Client: The target is the PH domain of human beta-1-syntrophin: EIRHLGWLAEKVPGESKKQWKPALVVLTEKDLLIYDSMPRRKEAWFSPVHTYPLLATRLVHSGPGKGSPQAGVDLSFATRTGTRQGIETHLFRAETSRDLSHWTRSIVQGCH

The starting design is a 64-residue minibinder: MTRKEVIVAILDILIEEAEDMVRGNPEFHKEAKEVLEGQYEDEDDMIDGVKEYLEGTKEEFKNA

A model of the two together, with the target as the first chain:
């Protein structure tokens, strides 16, 4: 089952401090899938750039949610996943405070 | 769900939401332009083209 999906801005690590690129982010019952572009070939749909098991993933940053006086100031959230290669952290930016709240709530629920 | 079933579900959602995403999601709008290689006349045409692209991809998975 797909719990949520969307096109988010993702911060490109290690390159530029201000560079954000689109990513298709898919939250299933068990995994967070990240595609760095819309796949152009059938085979590419099988190969998201990241597959993070939710059991090993945590939300580690979230801007103020819907209803906060500071809503809309920081629309970002970040995830941290423990993998065989180490800790991987990803920063995303939602489009609205409502979308941010939906993503962060859904991720927290899936990580339990 | 199998990997194929997950992918088909993703495509179904994208097809259903394509108009809203092209009009209101800058990240998706940029991707749509790249997928269509600039081959559209206006935004309505872009929406139709993206839907056709996604439907075609979905059919490839159903026939494979």
């Amino acid at each position: 089952e797909i719990r949520h999906l969307g096109w988010l801005a993702e911060k490109v690590p290690g390159e530029s401090k201000k560079q954000w690129k689109p990513a298709l982010v898919v939250l299933t019952e068990k995994d967070l899938l990240i595609y760095d572009s819309m796949p152009r070939r059938k085979e590419a749909w099988f190969s998201p750039v990241h597959t993070y098991p939710l059991l090993a993933t945590r939300l580690v940053h979230s801007g103020p949610g819907k209803g906060s006086p500071q809503a809309g100031v920081d629309l970002s959230f970040a995830t941290r996943t423990g993998t065989r290669q180490g800790i991987e952290t990803h920063l995303f930016r939602a489009e609205t405070s409502r979308d941010l709240s939906h993503w962060t709530r859904s991720i927290v629920q899936g990580c339990h | 769900m199998t990997r194929k079933e997950v992918i088909v579900a993703i495509l179904d959602i994208l097809i259903e939401e394509a108009e809203d995403m092209v009009r209101g999601n800058p990240e998706f709008h940029k991707e749509a332009k790249e997928v269509l290689e600039g081959q559209y006349e206006d935004e309505d045409d872009m929406i139709d083209g993206v839907k056709e692209y996604l439907e075609g991809t979905k059919e490839e998975f159903k026939n494979a």

Where do they meet?

Consultant: The binder's first helix lies across a hydrophobic patch formed by target I2, L5, V26, W45 and F46. Its second helix faces target W7, P22 and the loop from S37 to R40, and its third reaches that loop and target K42, W45 and F46. All structures and outcomes here are computed, with no experimental measurement behind them. Each step is compared with the parent, the best design so far.

Client: What does I10W+V35Q do?

Consultant: Binder I10, in helix 1, rests on target L5, V26 and W45, while V35, in helix 2, touches target M38 and R40. The pair is predicted to diminish binding severely, and no reliable bound arrangement emerges. Tryptophan may be too large for the patch, but the polar glutamine could also be responsible.

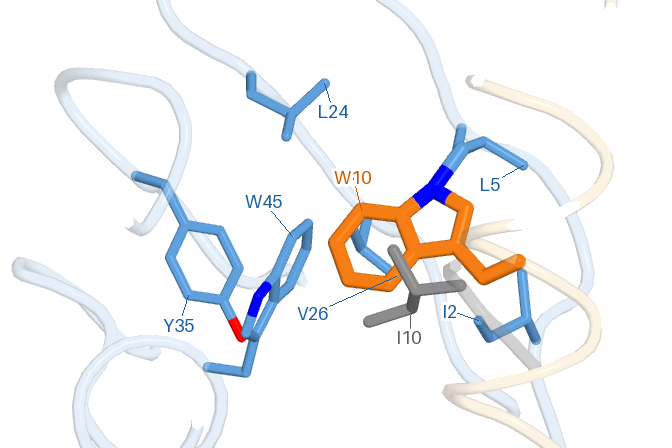
I10W, with the old side chain gray, the new one orange, and target I2, L5, L24, V26, Y35 and W45 blue. The close-ups each come from a single predicted structure, whose polar contacts are dashed; some don't hold up in repeat predictions, and the text doesn't count them.

Client: How about V6T?

Consultant: V6, in helix 1, only grazes target I2, T28 and L33. Affinity is expected to stay about the same, so the parent stands. Threonine brushes the same residues, probably because it has nearly the same size and branched shape as valine.

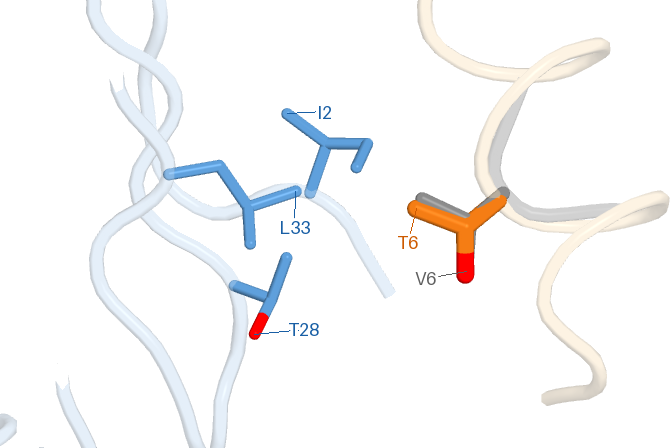
V6T beside target I2, T28 and L33.

Client: And G24Y+F61V?

Consultant: G24, in helix 1, sits just within reach of target E95, and F61, in helix 3, lies against target K42, W45 and F46. This step is predicted to boost binding greatly and becomes the parent. Y24 has no lasting contact with the target. V61 keeps target K42 and F46 but leaves W45, which binder L14 now meets. A smaller residue at 61 may let the helices settle better, though neither edit is tested alone.

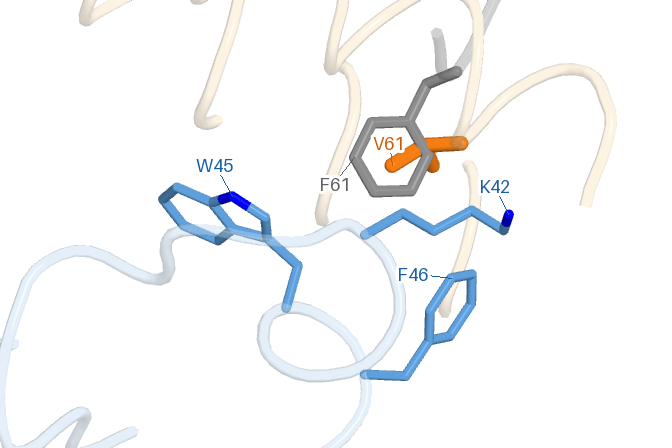
F61V with target K42, W45 and F46.

Client: What happens with E27A?

Consultant: In the parent, E27 of helix 2 leans on target W7 and P22. The edit is expected to reduce affinity and is dropped. Alanine reaches target W7 but not P22, and binder F28 loses target M38. A lone methyl group is probably too little to cover this spot.

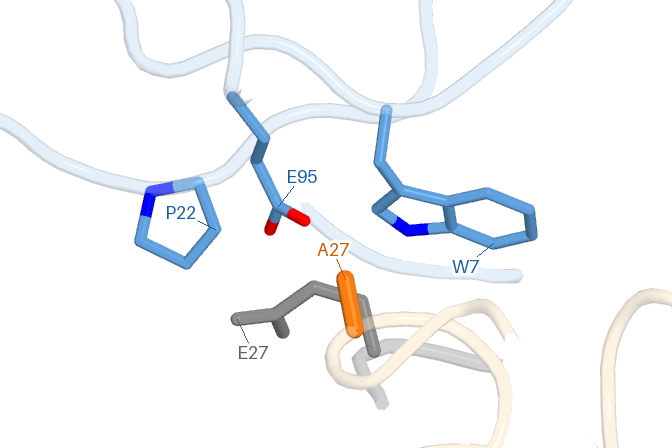
E27A near target W7, P22 and E95.

Client: What about L54Y?

Consultant: L54, in helix 3, makes only glancing contact with target M38. Tyrosine there is computed to be highly unfavorable. It skims target M38 and W45, while binder A9 and I10 lose target I2 and binder I13 loses target L5. The bulky ring may nudge the first helix out of position.

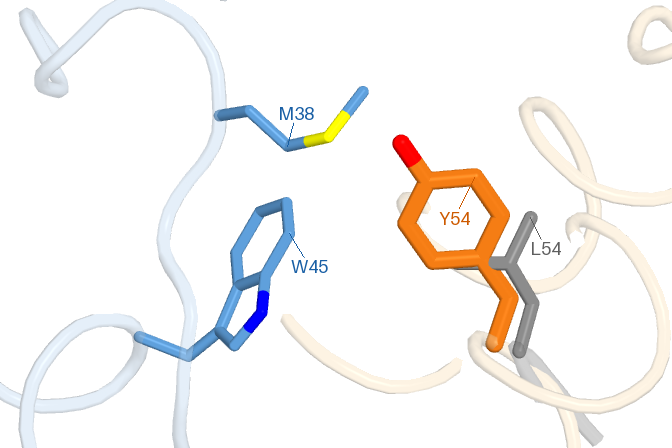
L54Y alongside target M38 and W45.

Client: How does E27V compare with the parent?

Consultant: This again replaces the glutamate resting on target W7 and P22. Predicted binding is essentially unchanged, and E27 stays. Valine holds both contacts, although binder F28 loses target W7. Set beside the alanine result, this suggests that reaching target P22 matters more than carrying a charge.

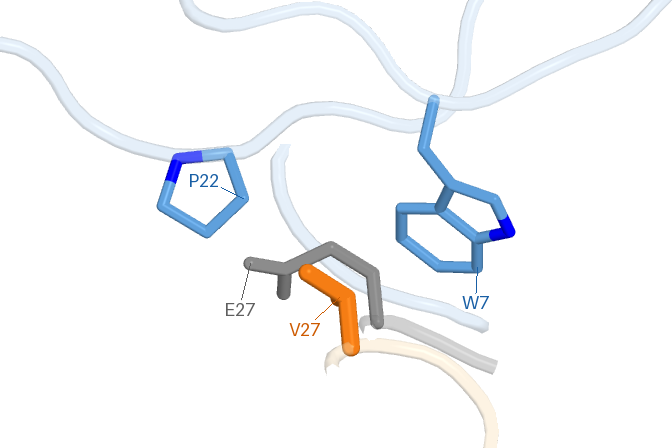
E27V with target W7 and P22.

Client: And V6Q?

Consultant: The valine lies at the fringe of target I2, T28 and L33. With glutamine the design is less likely to bind, by the model. Q6 only brushes target I2 and T28, and binder A9 and F28 lose target I2 and M38, respectively. Since threonine is tolerated, length is a likelier problem than polarity alone.

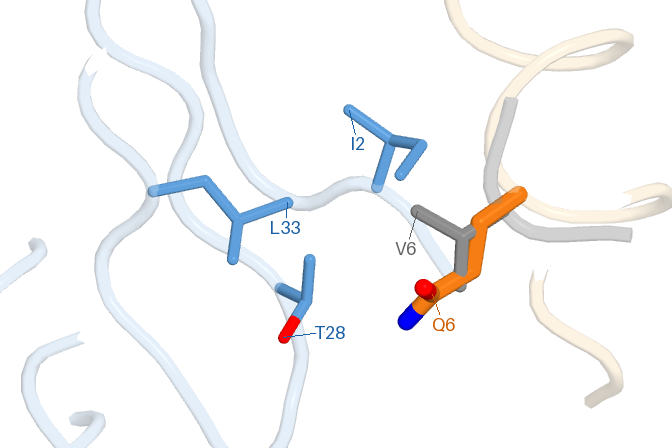
V6Q next to target I2, T28 and L33.

Client: What does L14V do?

Consultant: L14, in helix 1, sits against target W45. Shortening it is predicted to impair binding sharply. V14 touches target L5 instead, while binder I10 and I13 come away from target I2 and L5, respectively. Leucine's reach seems important here, and valine's lower preference for helices may add to the cost.

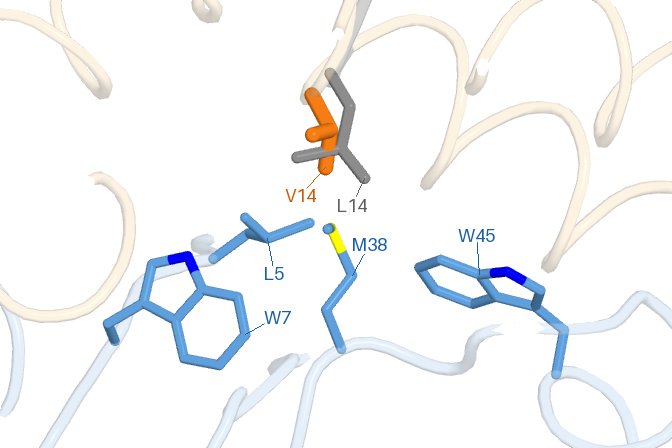
L14V among target L5, W7, M38 and W45.

Client: What about V6F?

Consultant: V6 has just its light touch on target I2, T28 and L33. The edit is expected to reduce affinity greatly. Phenylalanine does press against all three, but binder A9 and I10 lose target I2, and binder E34 loses its salt bridge to target R40. The ring may act as a wedge, gaining local contact at the expense of the wider fit.

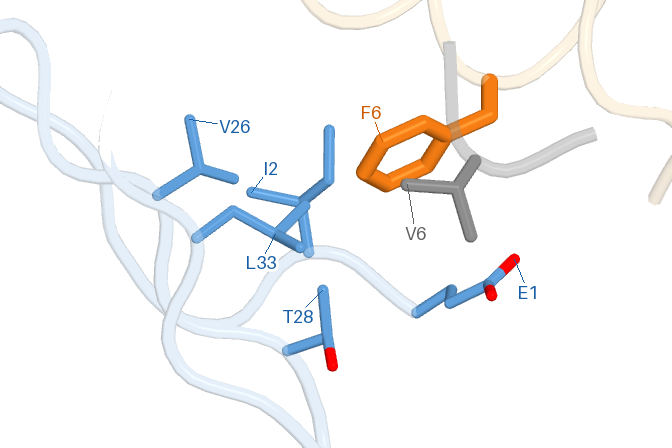
V6F with target E1, I2, V26, T28 and L33.

Client: How does I10V fare?

Consultant: In this parent, I10 contacts target I2, V26 and W45. The edit is computed to be slightly favorable and is carried forward. V10 keeps those partners and adds target L5, while binder R3, K4 and V6 gain contact with target L33, F46 and T28, respectively. Removing one carbon probably lets helix 1 sit closer while staying hydrophobic.

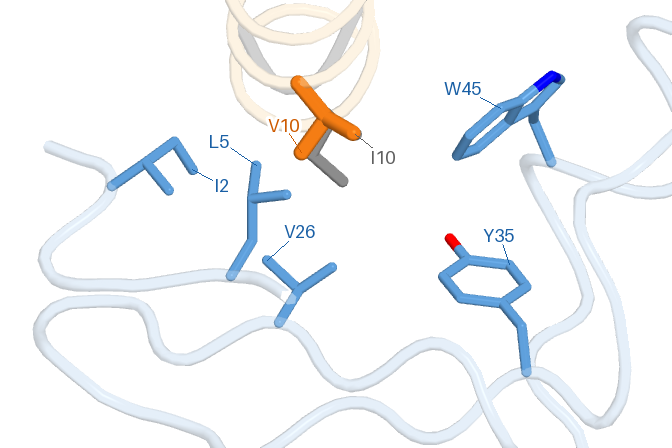
I10V amid target I2, L5, V26, Y35 and W45.

Client: And M1N?

Consultant: M1, just ahead of helix 1, lies against target E1. Asparagine is predicted to diminish binding, so methionine stays. N1 forms a hydrogen bond to target E1, but binder R3 loses target L33, and both R3 and K4 lose target F46. A hydrogen bond at the edge, competing with water, may not repay that packing.

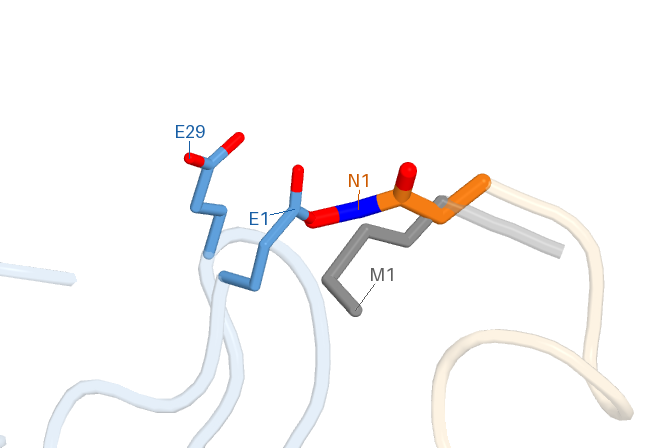
M1N near target E1 and E29.

Client: What comes of Y53W?

Consultant: Y53, in helix 3, rests on target R40 and hydrogen-bonds to its backbone. By the model, the variant is about as likely to bind as the parent, which is retained. Tryptophan still lies against target R40 without the hydrogen bond, suggesting that an aromatic face is enough.

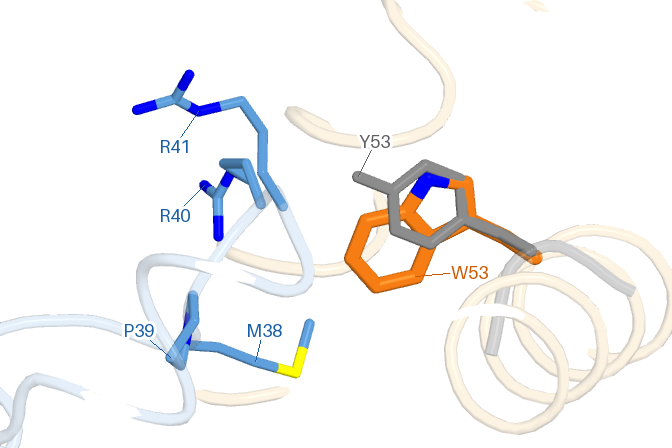
Y53W beside target M38, P39, R40 and R41.

Client: What about I7L+D12E?

Consultant: Both are in helix 1, where I7 nestles against target W45 and F46 and D12 has no consistent target partner. Together the edits are computed to be strongly unfavorable. L7 touches the same aromatic pair and E12 remains out of contact, but binder R3, K4 and V10 lose target L33, F46 and L5, respectively. Leucine's different branching may shift the helix, although an effect of D12E cannot be excluded.

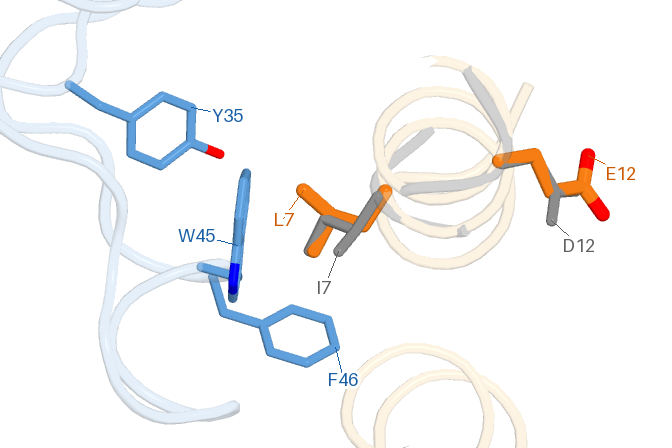
I7L+D12E, shown with target Y35, W45 and F46.

Client: And I7W+E27M?

Consultant: Binder I7 contacts target W45 and F46, and binder E27 contacts target W7 and P22. This design is far less likely to bind, by the model, and its placement is too uncertain to describe contacts. Crowding by the new tryptophan is plausible, but the two edits cannot be separated.

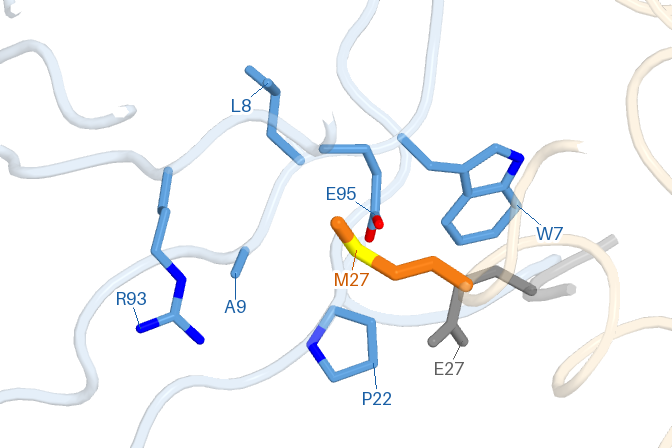
E27M with target W7, L8, A9, P22, R93 and E95.

Client: What does Y53F do?

Consultant: The tyrosine has its packing and backbone hydrogen bond with target R40. Removing its hydroxyl is expected to enhance affinity slightly, and F53 joins the parent. The ring stays on target R40, the hydrogen bond goes, and other contacts hold. As with tryptophan, the bond appears dispensable, though the contacts do not explain the small gain.

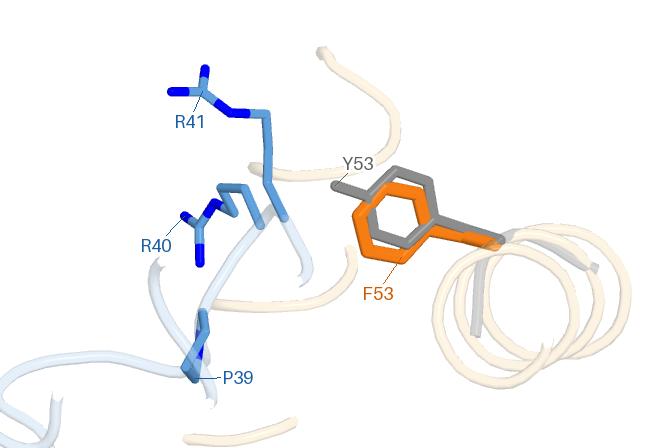
Y53F next to target P39, R40 and R41.

Client: How about E31F+T57M?

Consultant: E31, in helix 2, touches target W7, S37 and M38, with a hydrogen bond to the M38 backbone and a salt bridge to R40. Binder T57, in helix 3, skirts target R40, R41, K42 and W45. The pair is computed to be roughly neutral and is not kept. F31 lies on target M38 and R40, and M57 engages all four of threonine's neighbors, but binder V35 and F53 lose target R40. New packing may simply offset what is lost.

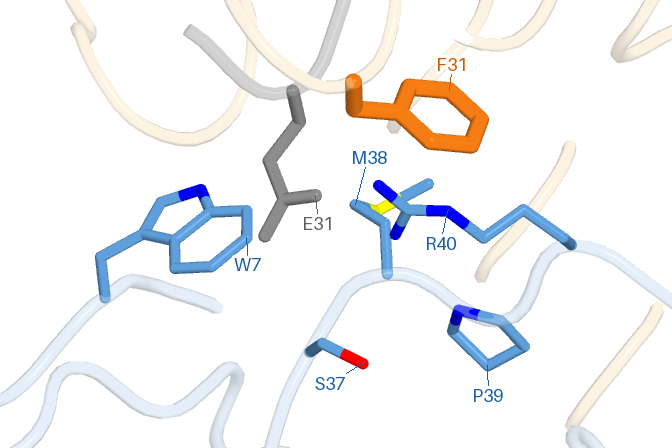
E31F, from the paired edit, with target W7, S37, M38, P39 and R40.

Client: What happens with V6N?

Consultant: V6 now sits against target T28. Little change in affinity is expected, and valine remains. Asparagine touches target I2 and T28, while binder R3 trades its packing on target L33 and F46 for a hydrogen bond to the F46 backbone. This fits a position that accepts compact side chains, polar or not.

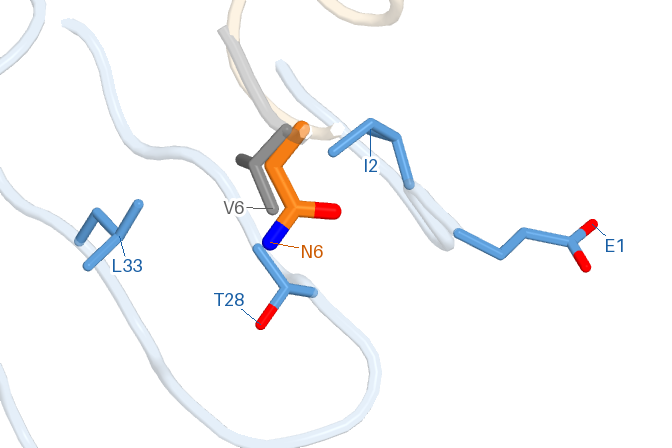
V6N near target E1, I2, T28 and L33.

Client: And E31F by itself?

Consultant: It replaces the glutamate that contacts target W7 and S37, hydrogen-bonds to M38 and pairs with R40. Predicted binding hardly moves, so the parent stands. F31 again lies on target M38 and R40, binder L14 gains target L5 and M38, and binder V35 and F53 lose target R40. Nonpolar contact apparently substitutes for the polar bonds, and comparison with the paired step suggests that T57M adds little.

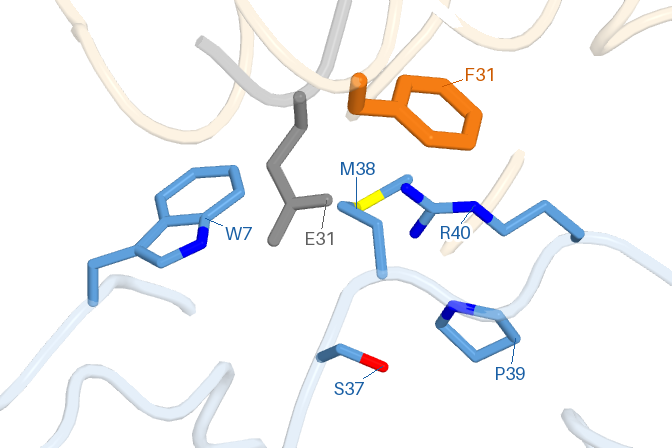
E31F alone, with target W7, S37, M38, P39 and R40.

Client: Which design is best overall?

Consultant: The one carrying I10V+G24Y+Y53F+F61V: MTRKEVIVAVLDILIEEAEDMVRYNPEFHKEAKEVLEGQYEDEDDMIDGVKEFLEGTKEEVKNA

Its interface is modelled with confidence, and the combination is expected to enhance affinity greatly over the start, with the largest gain coming from G24Y+F61V.

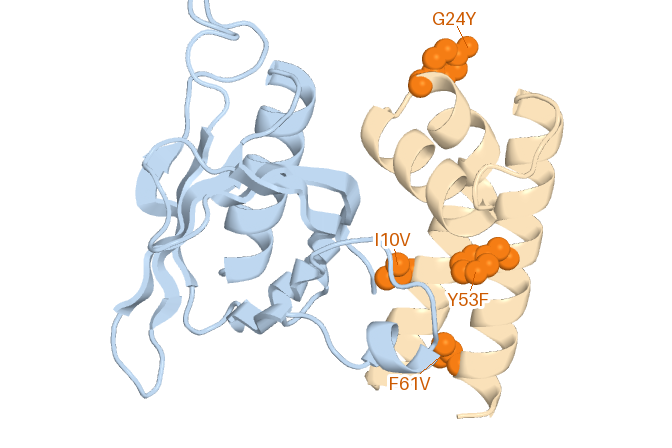
The whole final complex, with the target pale blue, the binder pale orange, and side chains that differ from the start as orange spheres.

Client: So what does this target want from a binder?

Consultant: The predictions favor a closely fitted aliphatic face on helix 1. That means isoleucine at 7 against target W45 and F46, valine at 10 among target I2, L5, V26 and W45, and leucine at 14, long enough to reach W45. They also favor a compact residue at 6, and methionine over asparagine at 1.

On helix 2, they favor enough side chain at 27 to span target W7 and P22, whether glutamate or valine. Position 31 can meet target M38 and R40 with either glutamate or phenylalanine. Binder F28 covers target W7 and M38, and binder E34 pairs with target R40, though neither is varied. On helix 3, an aromatic ring at 53 suits target R40, with phenylalanine narrowly ahead. Valine at 61, against target K42 and F46, is favored together with tyrosine at 24.

The predictions argue against long or bulky residues at 6, tyrosine at 54, valine at 14 and alanine at 27. Tryptophan at 7 or 10 and leucine at 7 are suspect too, though seen only in paired edits. Above all, they favor keeping the first helix seated, since an edit that gains a contact of its own can still cost its neighbors theirs.